Student: The target is a UspA domain protein from Desulfurivibrio, and the binder is a nanobody, numbered sequentially along its chain.

Target: MNFLVPHDGSEHAFRALEEAVKLSQKLGGETNIEVLIVVPDLCLVDVGIDECNIITNTLYKEAQGIKAKINEKLASLGTKAEVRIEAGSEVDSILKCADGCQADFIVIGAAGKHGSGRGRLGSVADKVVSKSDRSVMIIR

Starting binder: QVQLVESGGGLVQVGGSLRLSCVVSGSIFGLGAIGWYRQAPGKRREMVADIIDEGNIDYAGSVKGRFTISRDNAKKTSYLQMNNVKPEDTGVYYCRLLDRGTYWGQGTQVTVSS

Where is the site?

Tutor: It spans a helical stretch of the target from C52 to K67, strand residues including E34 and I85 to A87, and loop residues D41 and C43. Every structure and every effect on binding here is computed, not measured.

Student: Do the binder mutations F29V, I52K and G101D weaken binding?

Tutor: Yes, they are predicted to. Originally, F29 touches target C52 and N53, I52 lies against target N57, Y60 and K61, and G101 grazes target A87. This candidate has no reliable pose. Lysine beside target K61 may be repelled, but the mutations' effects cannot be separated.

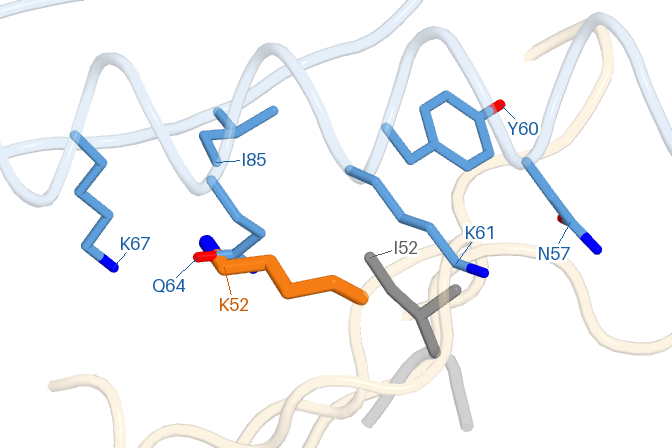
I52K near target N57, Y60 and K61, with the old side chain gray, the new one orange and target residues blue. Only one of the repeated predictions is pictured each time, with dashes for its possible hydrogen bonds; the text goes by what most predictions agree on, which may be fewer bonds.

Student: Is D99I a stronger or weaker binder than the current lead, still the starting design?

Tutor: Weaker, by prediction. D99 in CDR3 hydrogen-bonds to target Y60 through its backbone, and the variant cannot be placed confidently. Isoleucine retains that backbone, so the contact alone does not explain the loss.

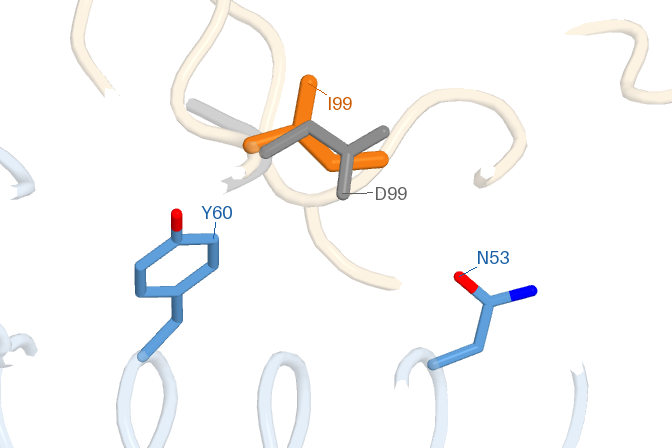
D99I near target N53 and Y60.

Student: Would R96M tighten or loosen the grip on the target?

Tutor: Loosen it, the model suggests. R96 in CDR3 hydrogen-bonds to the backbone of target I85. Methionine's side chain cannot donate that bond, a plausible cause, though its own placement is uncertain.

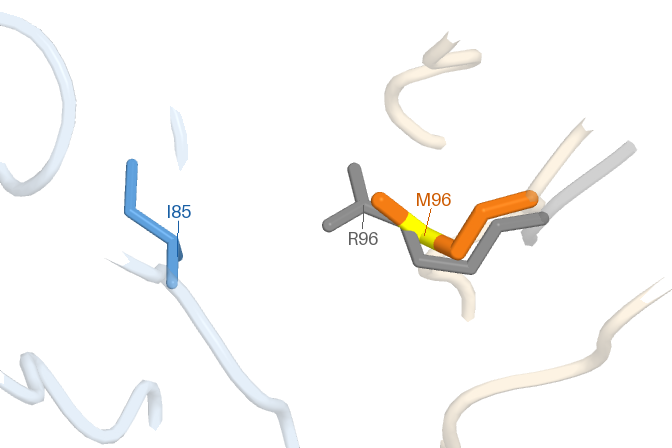
R96M near target I85.

Student: Tell me plainly whether A33G, D53F and L98P help or harm binding.

Tutor: They harm predicted binding, leaving no dependable pose. A33 rests on target Y60, D53 forms a salt bridge with target K61, and L98 covers target Y60 and I85 to A87, its backbone bonding to Y60. Lost packing, lost charge or proline's constrained backbone could each contribute.

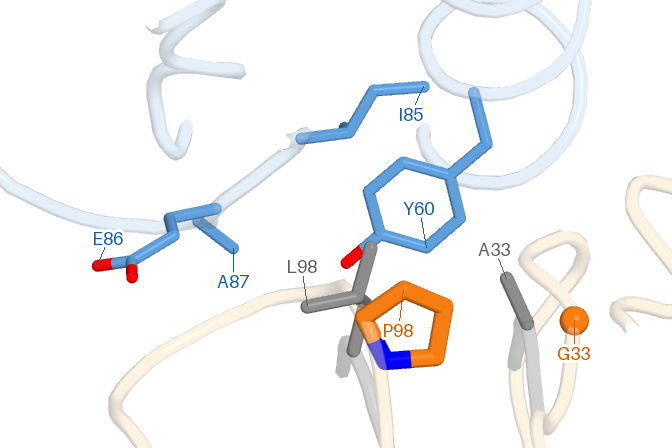
L98P and A33G near target Y60, I85, E86 and A87.

Student: True or false: D50Y, I52H and R96G together would outperform the current lead.

Tutor: False, they are expected to underperform. D50 only brushes target Q64, but I52 sits against the helix and R96 bonds to the strand. The new contacts are unresolved. Losing arginine may matter again, as R96M suggests.

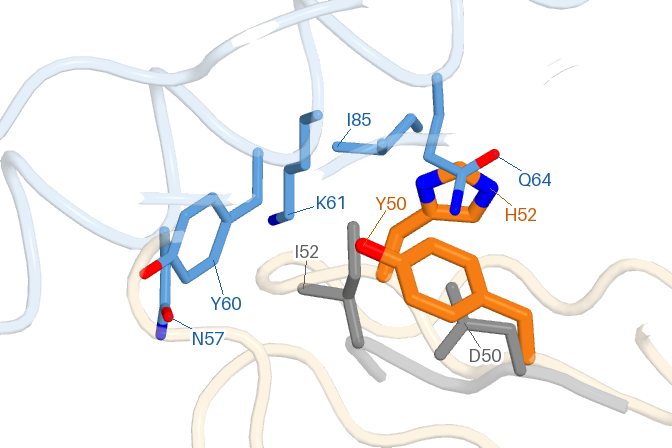
I52H and D50Y near target Y60, K61 and Q64.

Student: Does N56H reduce binding?

Tutor: No, it increases predicted binding, and this becomes the current lead. Both residues at this CDR2 position lean on target K61, where histidine's ring may offer a broader surface. Binder I52 gains packing against target Q64, while F29 loses its backbone bond to target N53.

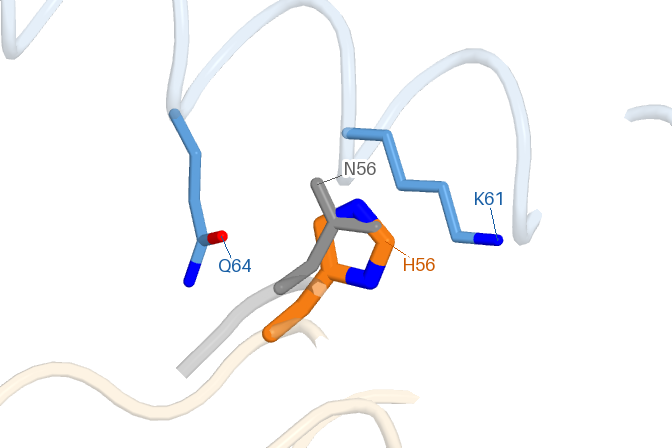
N56H near target K61 and Q64.

Student: Do D58R and D99E weaken binding?

Tutor: Yes, severely in the prediction, with no trustworthy pose. D58 pairs with target K67, so arginine probably turns attraction into repulsion. D99 now only skims target Y60, but lengthening it could also cost something.

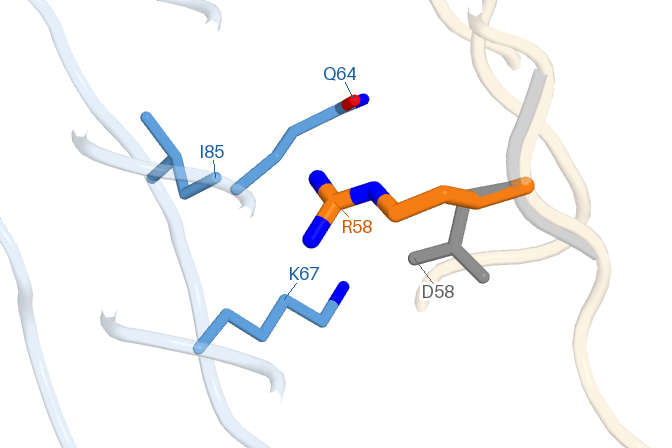
D58R near target Q64 and K67.

Student: With H56 in place, is D99I stronger or weaker than the current lead?

Tutor: Weaker again, as modelled, and without a settled pose. Since D99 hardly contacts target Y60 here, aspartate may instead support the shape of CDR3 or suit an exposed position.

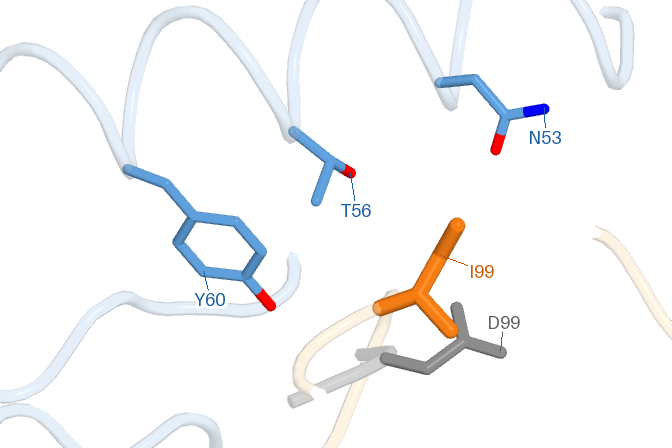
D99I near target N53, T56 and Y60.

Student: Would L31Y and A33M tighten or loosen the grip?

Tutor: Tighten it greatly, by prediction, and both enter the current lead. In CDR1, L31 and A33 only grazed target N53 and Y60 respectively. Now Y31 rests against target N57, and M33 reaches target Y60, Q64 and I85. The larger side chains seem to fill spare space, though neither is tested alone.

Elsewhere, binder G32 and R100 gain hydrogen bonds to target N57 and N53 respectively, and R96 gains a salt bridge to target E86. Backbone bonds from binder L98 to target Y60 and from T102 to target A87 disappear.

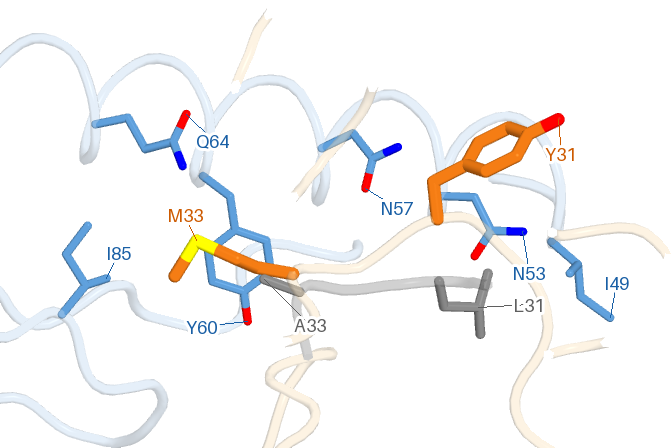
A33M and L31Y near target N57, Y60, Q64 and I85.

Student: Tell me plainly whether I51Y and I52V help or harm.

Tutor: They help computed binding, and both are kept. Y51 just reaches target Q64, where I51 had no consistent contact. The smaller V52 holds target Y60 and K61 but gives up Q64, and binder G32 loses its bond to target N57. These contacts do not explain the gain.

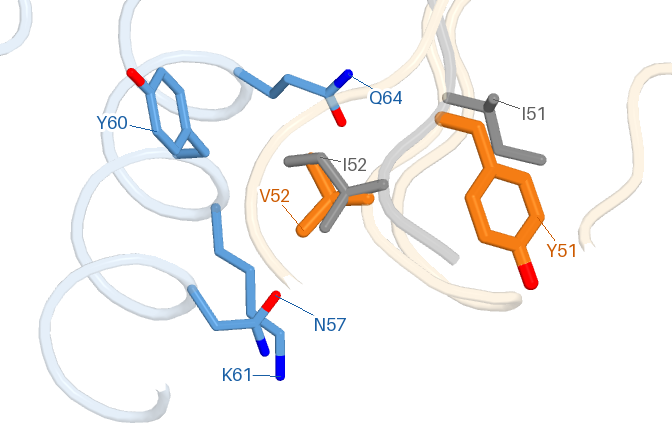
I52V and I51Y near target Y60, K61 and Q64.

Student: True or false: F29T would outperform the current lead.

Tutor: False, they are predicted to roughly tie, so F29 stays. It no longer has a stable target contact, and threonine merely brushes target C52, N53 and T56. This position apparently contributes little now.

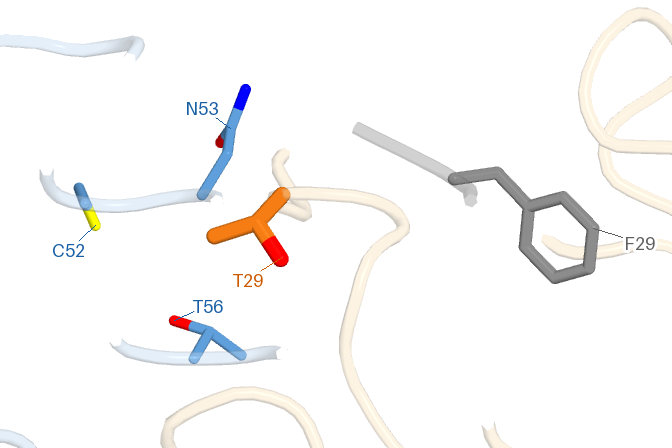
F29T near target C52, N53 and T56.

Student: Do D50E, I57F and D58S reduce binding?

Tutor: No, modelled binding increases, and all three join the current lead. D50 only grazed target Q64, whereas the longer E50 hydrogen-bonds to it and takes over D58's salt bridge with target K67. S58 also bonds to Q64, while F57, like I57, barely reaches it. Binder H56 adds packing on Q64, and R100 bonds to target T56. The gain may come from engaging Q64 while keeping an acid for K67.

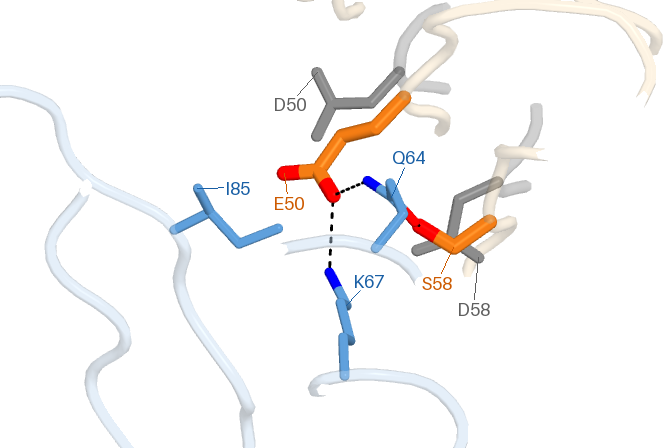
D50E and D58S near target Q64 and K67.

Student: Do M33F and D99N weaken binding?

Tutor: Yes, the predicted drop is large. F33 keeps target Y60 and I85 but loses Q64, and N99 skims target Y60 but no longer T56. Binder R100 trades its bonds to target N53 and T56 for a salt bridge with target D41. A rigid ring may fit less well than flexible methionine, although removing D99's charge could also matter.

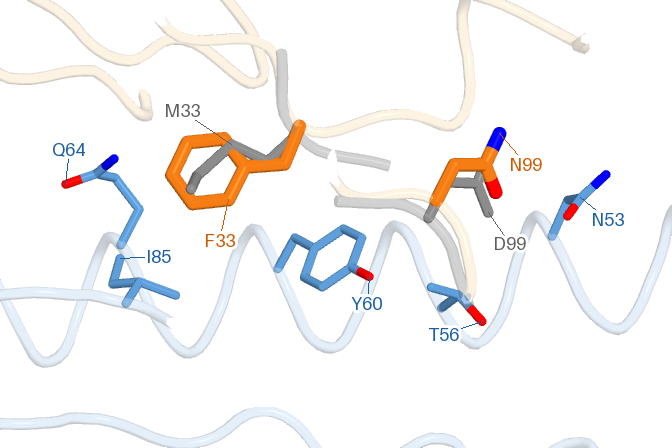
M33F and D99N near target T56, Y60, Q64 and I85.

Student: Is M33G with D99Y stronger or weaker than the current lead?

Tutor: Weaker, the prediction says. Glycine retains only a faint touch on target Y60, and binder L98 loses target E86. Y99 packs against target N53 and T56 and bonds to N53, while binder R100 again leaves them for target D41. Binder G32 regains its bond to target N57. The additions apparently cannot repay the losses.

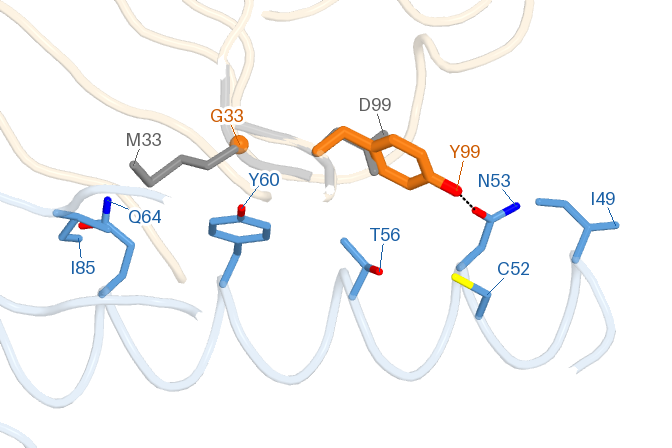
D99Y and M33G near target N53, T56, Y60 and I85.

Student: Would G32K and F57I tighten or loosen the grip?

Tutor: Loosen it sharply, in the model. G32 lies just against target T56 and Y60, so lysine may lack room, while F57 only grazes target Q64. With no convincing pose for this candidate, the cause is uncertain.

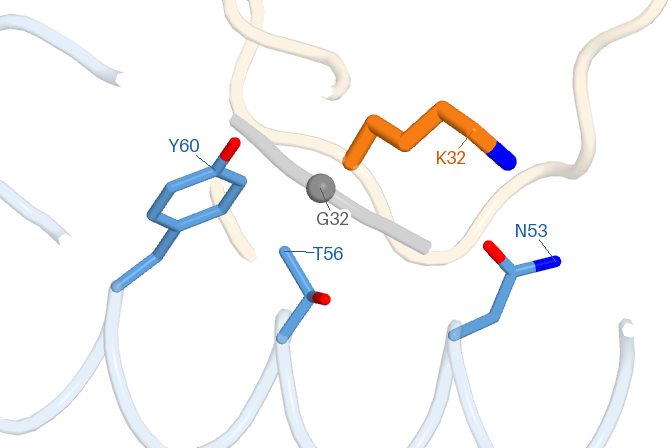
G32K near target N53, T56 and Y60.

Student: Which design is best overall?

Tutor: The one carrying L31Y, A33M, D50E, I51Y, I52V, N56H, I57F and D58S. It is predicted to bind far better than the start, with a confidently modelled interface.

Final binder: QVQLVESGGGLVQVGGSLRLSCVVSGSIFGYGMIGWYRQAPGKRREMVAEYVDEGHFSYAGSVKGRFTISRDNAKKTSYLQMNNVKPEDTGVYYCRLLDRGTYWGQGTQVTVSS

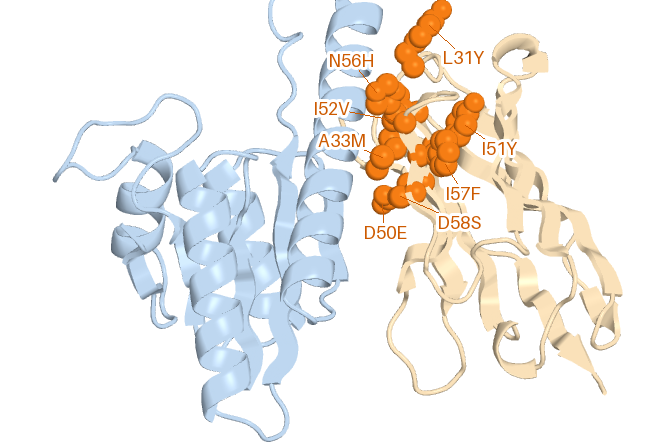
The final complex, with the target pale blue, the binder pale orange and mutated side chains as orange spheres.

Student: What does this target want from a binder?

Tutor: The predictions favor hydrophobic packing around target Y60, from flexible M33, compact V52 and L98, with M33 and L98 also covering target I85. They favor rings along the helix: Y31, finally against target N53, and H56 against target K61 and Q64.

Around that core, they favor an acid for target K67, supplied by E50, and hydrogen-bond partners for target Q64, supplied by E50 and S58. Arginines complete the interface: framework R44 pairs with target E34, R96 holds target I85's backbone and E86, and R100 bonds to target N53 and T56.

They disfavor replacing binder R96 or putting isoleucine at 99. More tentatively, because these mutations come in combinations, they disfavor other replacements of D99, glycine or phenylalanine at 33, proline at 98, and positive charges at binder positions 32, 52 and 58.